# Covering the open face of an archaeal ParE toxin

## The surface the binder covers

The binder in this story lies across one broad face of a toxin. Strands form the middle of that face, with greasy side chains running through it and charged ones around them. A helix borders one side, and loops and a polar strand end border the other. The target is ParE, the toxin of an archaeal type II toxin-antitoxin system, in which a partner protein normally holds the toxin in check. The binder is a small designed protein of 67 residues.

Target sequence: MPDERIRKVVFLDKKVEAAYLKLADATSEEQRLHSQLEEAFKELKKSNERGIKIPSKLWPKEYARLGIDNLWKYDMDNGWRLIYTLSGDKIEVMVIILEWFGHKEYAKRFGYKVG

Starting binder: EIILYREEYPKGDNYLIADLRQTRDGKYYVHVIEARGGLESIVFRARKSSLEEAERILREAVRFLLQ

Folding the sequences together gives this model.
Amino acid sequence: MPDERIRKVVFLDKKVEAAYLKLADATSEEQRLHSQLEEAFKELKKSNERGIKIPSKLWPKEYARLGIDNLWKYDMDNGWRLIYTLSGDKIEVMVIILEWFGHKEYAKRFGYKVG
Amino acid sequence: EIILYREEYPKGDNYLIADLRQTRDGKYYVHVIEARGGLESIVFRARKSSLEEAERILREAVRFLLQ
């Protein structure tokens, strides 16, 4: 059976929410990022297949303190990536929004080189 | 994960959602989520090894956040 659980998007904390809201009133590029994040949230509410799971060996140390057992990325335009974790049961899933990075910062944080 | 219970508490024009879950490793996660303006954010989270402590800290967090 496909996973048809109800999905809710929840920010990790008020700081992440505030950072998202500030984008809407900032430069044109930041407003574009806000729109991309808004679209990402809508897509993630539709299906668990929209992002890519990040293997635990690649997680930056900062995520160890969150007590999570999964980490995902959702690729957006211009090299931006949204980072989130999933928490749920057989009825409902919370998509917990952690942060987002441009291409350069993402590569720095995740050491995105294999081999 | 299994959601063991969830309750909502009005707070002015907004509300808090108290959520207690058991993870696959047998530990307990609690979240308090504030919903306002169509957005939801976690405003408290904790992990405990016992259900009693998880329930207590969740109740304490909701009480604090409602004042």

The nonpolar center of the target's face includes Val10, Phe11, Met94 and Ile96. Lys8, Lys14, Glu17 and Glu92 supply charge, while Ser87, Gly88 and Asp89 form a polar edge. The starting binder sets its strand 4 beside the target strand that holds Phe11, and its Glu40 and Ile42 both pair with Phe11 backbone to backbone. Its strand 3 crosses the center, and its first residues reach the polar edge.

Each variant below was compared with the running best, the strongest design up to that point. Structures and outcomes alike were computed, and no experiment has checked them.

## Strand 4, beside Lys14 and Glu17

Introduced into this binder, Ser41→Thr was predicted to be an improvement for binding. Residue 41 sits in strand 4. The original serine rested against the target's Lys14 and hydrogen-bonded to Glu17. Threonine kept that hydrogen bond and touched Phe11, Asp13, Lys14 and Glu17. Its extra methyl group probably adds contact without giving up the polar link. Elsewhere, the binder's Tyr29 lost a hydrogen bond to the backbone of Leu66. Thr41 was carried forward.

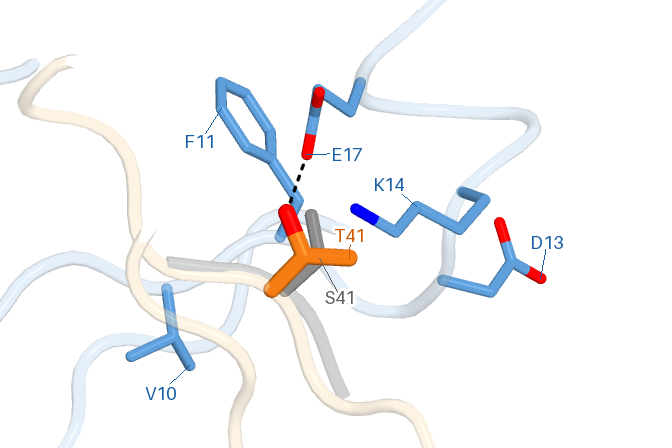
The binder's Ser41→Thr replacement, with the old side chain in gray, the new one in orange and the target's Val10, Phe11, Asp13, Lys14 and Glu17 in blue. Only one of the repeated predictions is pictured each time, with dashes for its possible hydrogen bonds; only those that persist from model to model count as bonds in the text.

In the Arg45→Met/Arg47→His variant, the predicted bond with the target was about as strong as in the running best. Both residues lie farther along strand 4. Arg45 had hydrogen-bonded to the backbone of the target's Leu66, whereas Met45 only grazed Leu12. Arg47 had brushed Gly67, and His47 made no lasting contact. Meanwhile the binder's Arg21 gained a salt bridge with Glu92, though Asp19 also came close to that same negative charge. The new salt bridge may have offset the lost hydrogen bond. The running best kept both arginines.

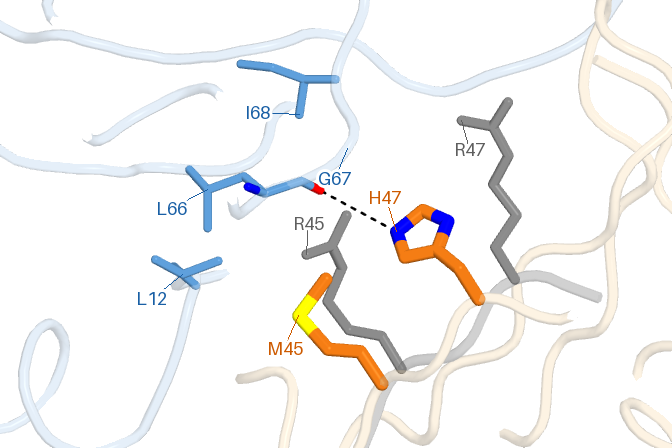
The binder's Arg45→Met and Arg47→His replacements near the target's Leu12, Leu66, Gly67 and Ile68.

## Strand 3 and the binder's leading edge

Carrying His31→Phe, the binder was expected to attach to the target more firmly. Residue 31 is in strand 3, facing Met94. Histidine already lay against that methionine, and phenylalanine did the same. The likely gain is in character: a nonpolar ring suits a nonpolar neighbor better than a polar one does. The change came with the loss of Arg45's hydrogen bond to the backbone of Leu66, so the benefit outweighed that cost in the prediction. Phe31 joined the running best.

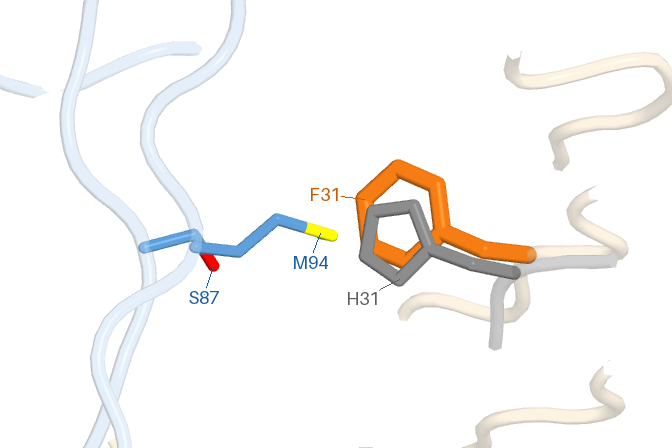
The binder's His31→Phe replacement beside the target's Ser87 and Met94.

Binding to the target was assessed next for the Ile3→Val/Arg45→Val variant, which was predicted to bind less strongly than the running best. Ile3, in strand 1, had rested against Asp89. Val3 instead made a hydrogen bond to Asp89 through its own backbone. Arg45, by then lying along Leu12, became a valine with no lasting contact. Valine is much shorter than arginine, so lost reach at position 45 is a plausible cause, but the two replacements were never separated. Neither was kept.

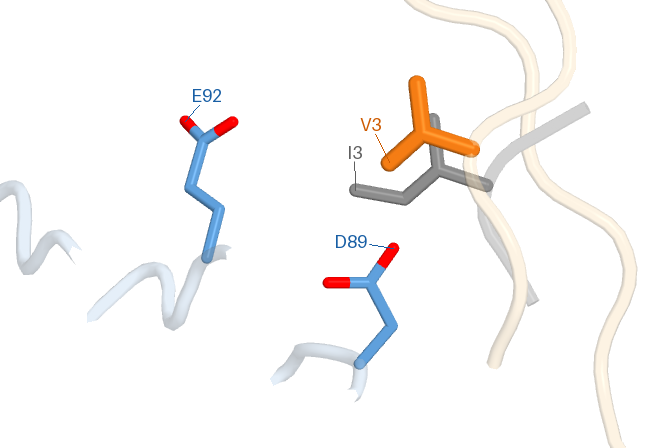
The binder's Ile3→Val replacement near the target's Asp89 and Glu92.

Introduced into this binder, Glu1→Arg was predicted to be a roughly neutral change for binding. Glu1 sits in the loop that opens the chain. It touched Ser87, hydrogen-bonded to it, and made another hydrogen bond to the backbone of Gly88. Arg1 kept only the hydrogen bond to Ser87. Farther away, Arg45 recovered its hydrogen bond to the backbone of Leu66, which may have balanced the loss, while Asp19 again sat near the like-charged Glu92. Glu1 stayed in the running best.

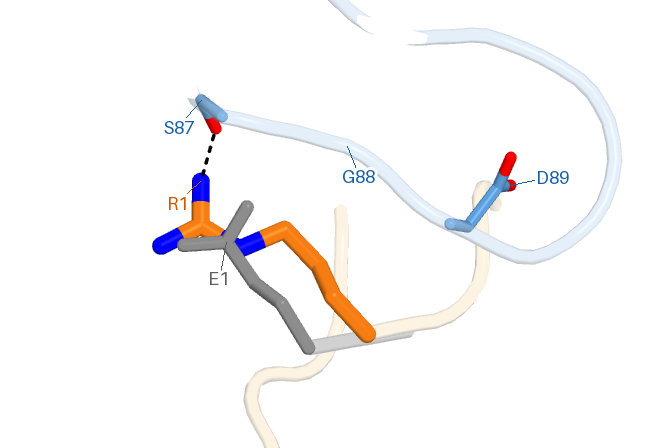
The binder's Glu1→Arg replacement at the target's Ser87, Gly88 and Asp89.

## The seam along Val10 and Phe11

In the Arg6→Gly/Glu40→Ala variant, the predicted bond with the target was about as strong as in the running best. Two salt bridges disappeared: Arg6, in strand 1, had paired with Glu92, and Glu40, in strand 4, with Lys8. Gly6 made no lasting contact. Ala40 still lay against Val10 and kept the backbone pairing with Phe11, and the binder's Ile3 came to rest on Glu92. Perhaps these salt bridges contribute little overall, with the backbone pairing intact. The running best kept Arg6 and Glu40.

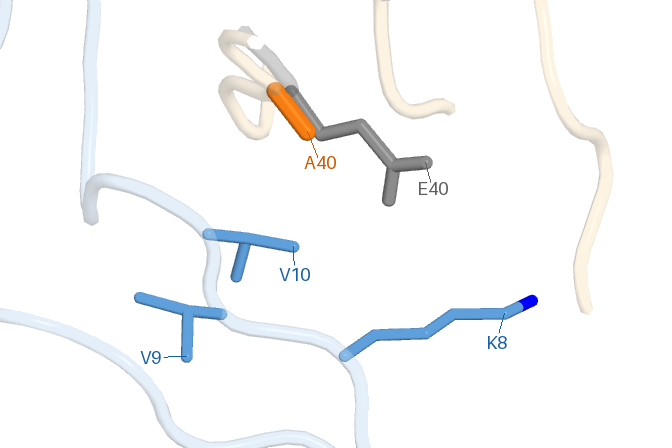
The binder's Glu40→Ala replacement near the target's Lys8, Val9 and Val10.

Carrying Glu40→Val/Ile42→Arg, the binder was expected to attach to the target far less firmly. In the running best, Glu40 bridged to Lys8 and lay against Val10, while Ile42 nestled among Val10, Leu12 and Ile96. Both paired with the backbone of Phe11. The model could not place this variant reliably, so its new contacts cannot be read. A likely problem is the long, charged arginine in a nonpolar setting, although the valine was not tested apart from it. Both replacements were dropped.

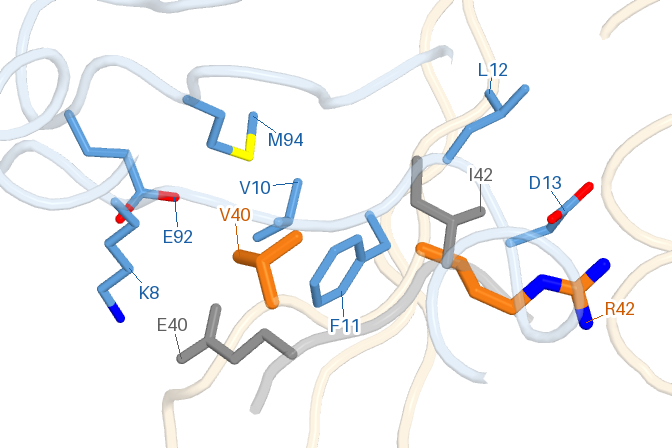
The binder's Glu40→Val and Ile42→Arg replacements, with the target's Lys8, Val10, Phe11, Leu12, Asp13, Glu92 and Met94.

Binding to the target was then assessed for the Ile33→Asp/Glu34→Phe variant, and the variant was predicted to bind far less strongly than the running best. These neighbors in strand 3 had different roles. Ile33 lay against Val10, and Glu34 formed a salt bridge with Lys14. Again the model offered no dependable placement. The pair put a negative charge where a nonpolar side chain had met valine, and removed the charge that had answered a lysine. Either could be harmful, and the result does not say which mattered more. The running best was unchanged.

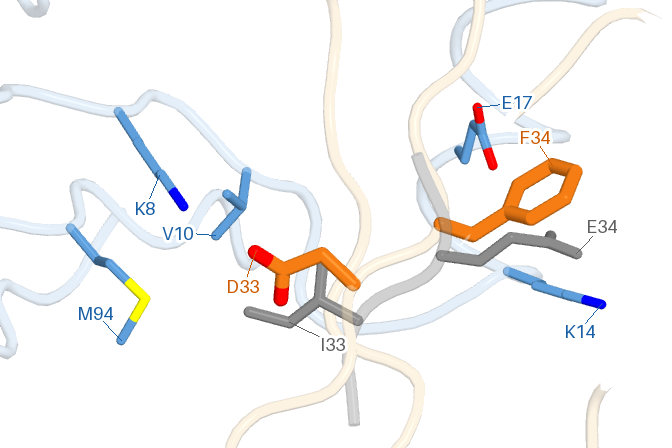
The binder's Ile33→Asp and Glu34→Phe replacements near the target's Lys8, Val10, Lys14, Glu17 and Met94.

Introduced into this binder, Ile33→Val/Glu40→Tyr was predicted to be an improvement for binding. Val33 still rested against Val10, as the isoleucine had. At position 40 the salt bridge with Lys8 was gone, but Tyr40 lay along both Lys8 and Val10 and preserved the backbone pairing with Phe11. The broad aromatic side chain probably makes up in contact area for the lost charge pair. Ile42 lost its contact with Leu12. Credit belongs to the pair, since neither replacement was tried alone, and both were carried forward.

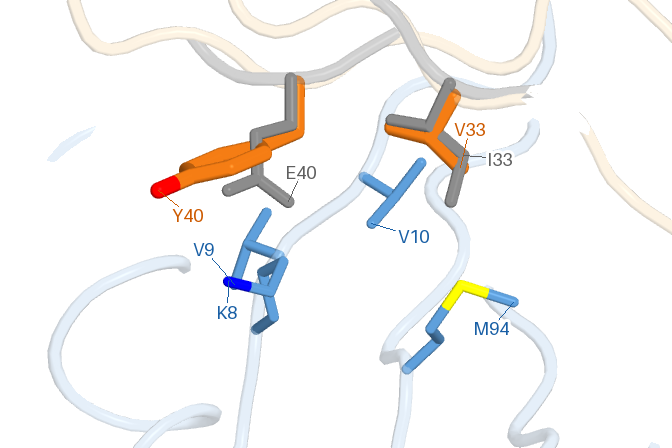
The binder's Ile33→Val and Glu40→Tyr replacements near the target's Lys8, Val9, Val10 and Met94.

## Leu39 and the target helix

In the Arg21→Tyr/Leu39→Ile variant, the bond with the target was predicted to be weaker than in the running best. Arg21, in strand 2, had hydrogen-bonded to both Ser87 and its backbone; Tyr21 kept only the first of these. Ile39, in strand 4, still touched Phe11, Glu17 and Leu21, as leucine had. Elsewhere, Glu1 lost its hydrogen bond to Ser87 and came near the like-charged Asp69, while Arg6 gained contact with Glu92 and Ile42 with Leu12. Fewer hydrogen bonds around Ser87 may explain the decline. Neither replacement was kept.

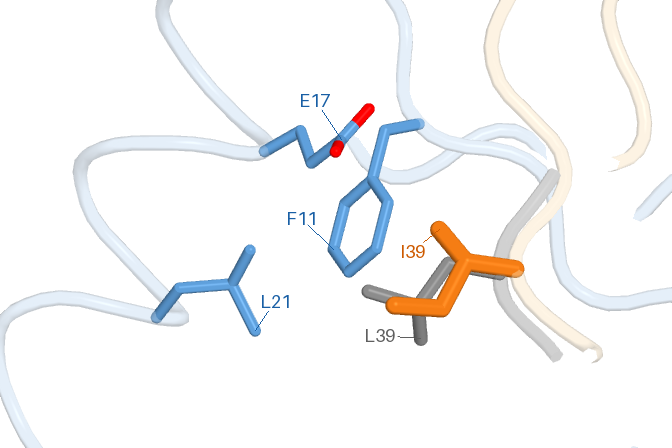
The binder's Leu39→Ile replacement beside the target's Phe11, Glu17 and Leu21.

Carrying Leu39→Ile alone, the binder was expected to attach to the target with about equal firmness. The isoleucine held on to Phe11 and Glu17 but let go of Leu21. The two side chains are equally nonpolar and similar in size, which probably explains the small effect. The result also shifts suspicion in the previous variant toward Arg21→Tyr, or toward the combination. Leu39 remained.

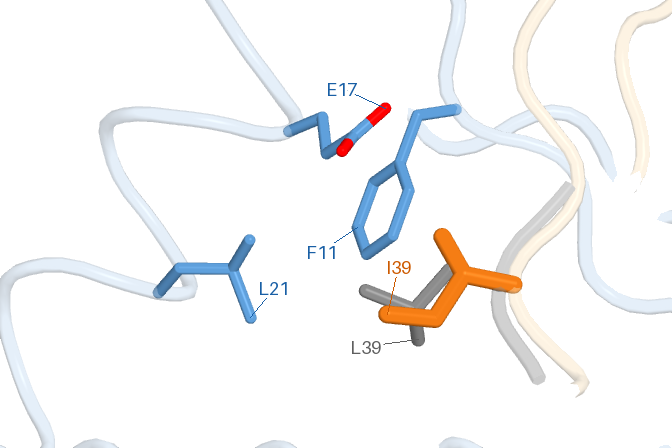
The binder's Leu39→Ile replacement, made alone, beside the target's Phe11, Glu17 and Leu21.

## The polar edge at Ser87 and Gly88

Binding to the target was also assessed for the Ile3→Leu/Gln22→Glu variant, which was predicted to bind far less strongly than the running best. Ile3 had rested against Asp89, but Leu3 found no lasting partner. Residue 22, in strand 2, had none before or after. The whole binder moved to a different placement on the target, and the local contacts do not explain why. The running best kept Ile3 and Gln22.

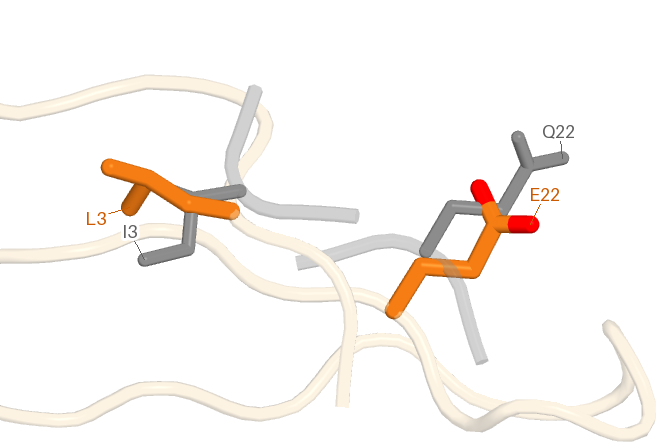
The binder's Ile3→Leu and Gln22→Glu replacements, with the old binder laid onto the new placement and no target residue close enough to be drawn.

Introduced into this binder, Arg21→Leu/Tyr29→Lys was predicted to be an improvement for binding. Arg21 had made two hydrogen bonds at Ser87, one of them to the backbone. Leu21 gave these up and lay against Gly88. Tyr29, in strand 3, had no lasting contact in the running best, whereas Lys29 hydrogen-bonded to Ser87. Phe31 also reached Ser87, while Glu1 came near the like-charged Asp69. Possibly the pair works because the lysine keeps a polar partner for the serine while the leucine adds nonpolar contact. Both replacements were carried forward together.

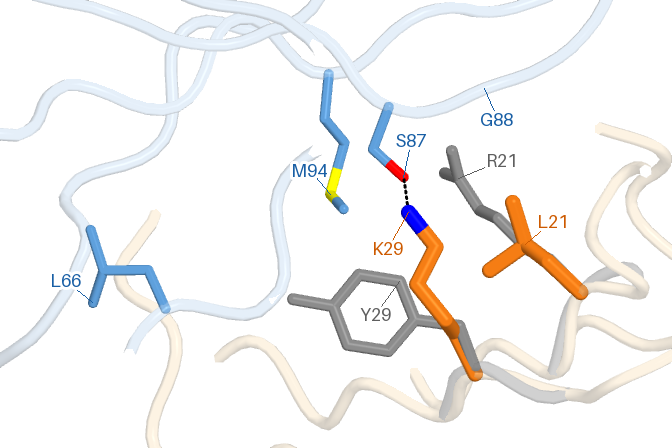
The binder's Arg21→Leu and Tyr29→Lys replacements near the target's Leu66, Ser87, Gly88 and Met94.

In the Glu1→Met variant, the bond with the target was predicted to be weaker than in the running best. Glu1 had hydrogen-bonded to Ser87 and to the backbone of Gly88, despite its uneasy closeness to Asp69. Met1 touched Ser87, Gly88 and Asp89 only lightly. Leu21 also lost its contact with Gly88, and Lys29 its hydrogen bond to Ser87. Methionine's side chain cannot replace glutamate's hydrogen bonds, which probably outweighs any relief from the repulsion. Glu1 stayed.

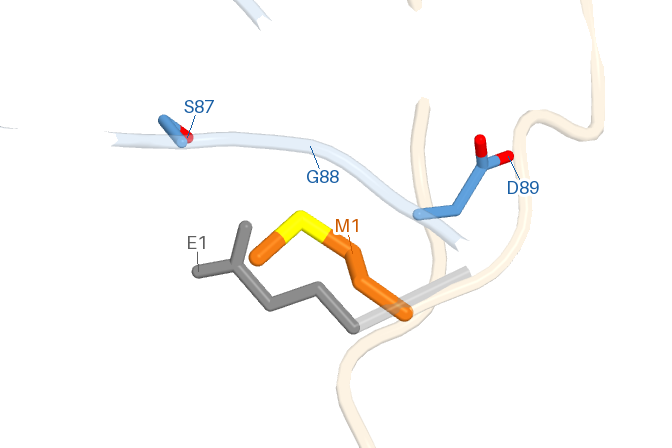
The binder's Glu1→Met replacement at the target's Ser87, Gly88 and Asp89.

Carrying Glu1→Met/Phe64→Lys, the binder was expected to attach to the target less firmly. Met1 again made only faint contact where Glu1 had hydrogen-bonded, and Lys29 again lost its link to Ser87. Residue 64, in the binder's helix, had no lasting contact with the target as phenylalanine or as lysine. The lost hydrogen bonds at position 1 are again the likelier reason, though an indirect effect of Lys64 cannot be excluded. Neither replacement was kept.

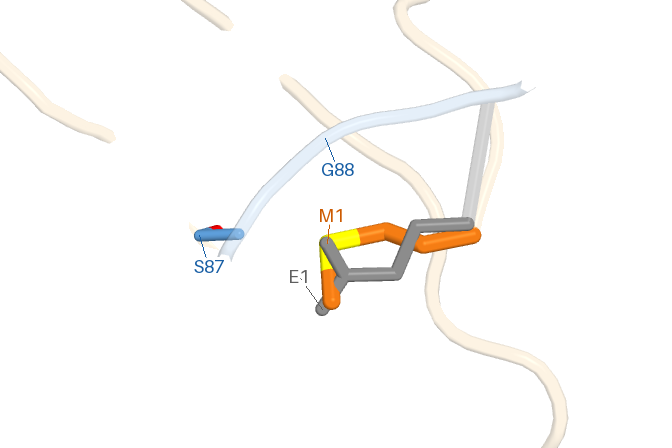
The binder's Glu1→Met replacement, made together with Phe64→Lys, near the target's Ser87 and Gly88.

Binding to the target was assessed once more for the Phe31→Trp/Ile42→Tyr variant, and the variant was predicted to bind far less strongly than the running best. Phe31 had touched Ser87, Met94 and Ile96; Trp31 merely skimmed Ser87. Tyr42 kept the isoleucine's contacts with Val10, Leu12 and Ile96 and its backbone pairing with Phe11. Nearby, Glu1 lost its hydrogen bond to the backbone of Gly88, and Ile3 lost its backbone hydrogen bond to Asp89, while Val43 gained contact with Lys14. Tryptophan may simply be too large for this site, but the pair was not split. Phe31 and Ile42 were retained.

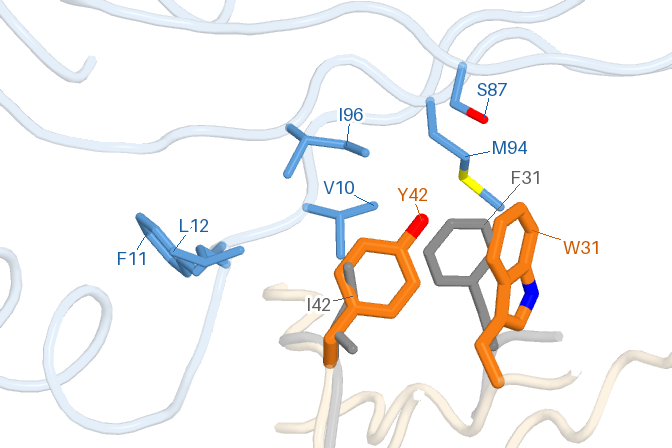
The binder's Phe31→Trp and Ile42→Tyr replacements near the target's Val10, Phe11, Leu12, Ser87, Met94 and Ile96.

Introduced into this binder, Ile2→Thr/Leu21→His was predicted to be a roughly neutral change for binding. Residue 2, in strand 1, brushed Asp89 both before and after. Leu21 had lain against Gly88, while His21 touched Ser87 and hydrogen-bonded to it. Glu1 also gained contact with Ser87, and Ile3 with Gly88. A polar contact seems to have stood in for a nonpolar one at this mixed edge. The running best remained as it was.

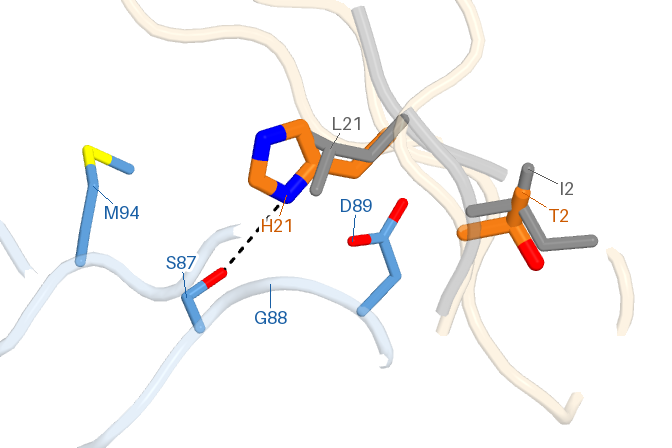
The binder's Ile2→Thr and Leu21→His replacements near the target's Ser87, Gly88, Asp89 and Met94.

## The finished interface

The best design overall was the one that gained Leu21 and Lys29. It also carries Thr41, Phe31, Val33 and Tyr40, and it was predicted to bind far more strongly than the starting binder. The model was confident in its interface.

Final binder: EIILYREEYPKGDNYLIADLLQTRDGKYKVFVVEARGGLYTIVFRARKSSLEEAERILREAVRFLLQ

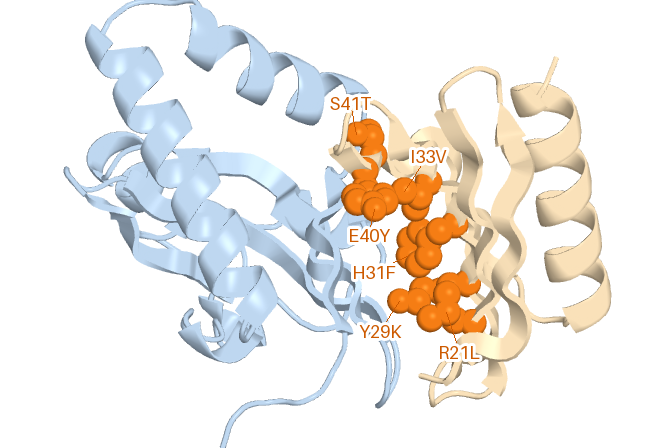
The whole final complex, with the target in pale blue, the binder in pale orange and the side chains that differ from the start shown as orange spheres.

## What this target wants from a binder

The predictions favor a binder whose strand 4 runs along the target's Phe11, with positions 40 and 42 pairing through their backbones. Position 42 should probably stay nonpolar. Arginine there and tyrosine there both appeared in variants that fared far worse, though each had a companion change. Position 40 is more forgiving: tyrosine was part of an improvement, and alanine part of a neutral pair. Position 41 suits threonine, which combines a hydrogen bond to Glu17 with broader contact. Position 39 wants a nonpolar side chain, and leucine and isoleucine were nearly interchangeable.

On strand 3, position 31 favors phenylalanine against Met94, with a caution about tryptophan. Position 33 calls for a modest nonpolar side chain against Val10, and position 34 for a negative charge opposite Lys14. The warning against aspartate at 33 and phenylalanine at 34 rests on one combined variant.

The edge at Ser87 and Gly88 wants hydrogen bonds. Glutamate serves well at position 1, arginine was about as good in an earlier background, and methionine did worse both times. Lysine at 29 can also answer Ser87, leaving position 21 free to be leucine or, in a neutral pair, histidine. Isoleucine at position 3 is the safer choice, since valine and leucine there each belonged to a losing pair.

Above all, the predictions advise against putting charge into the nonpolar center, or giving up the polar partners of Ser87 without replacing them. Single salt bridges at the rim, such as those to Lys8 and Glu92, look more expendable.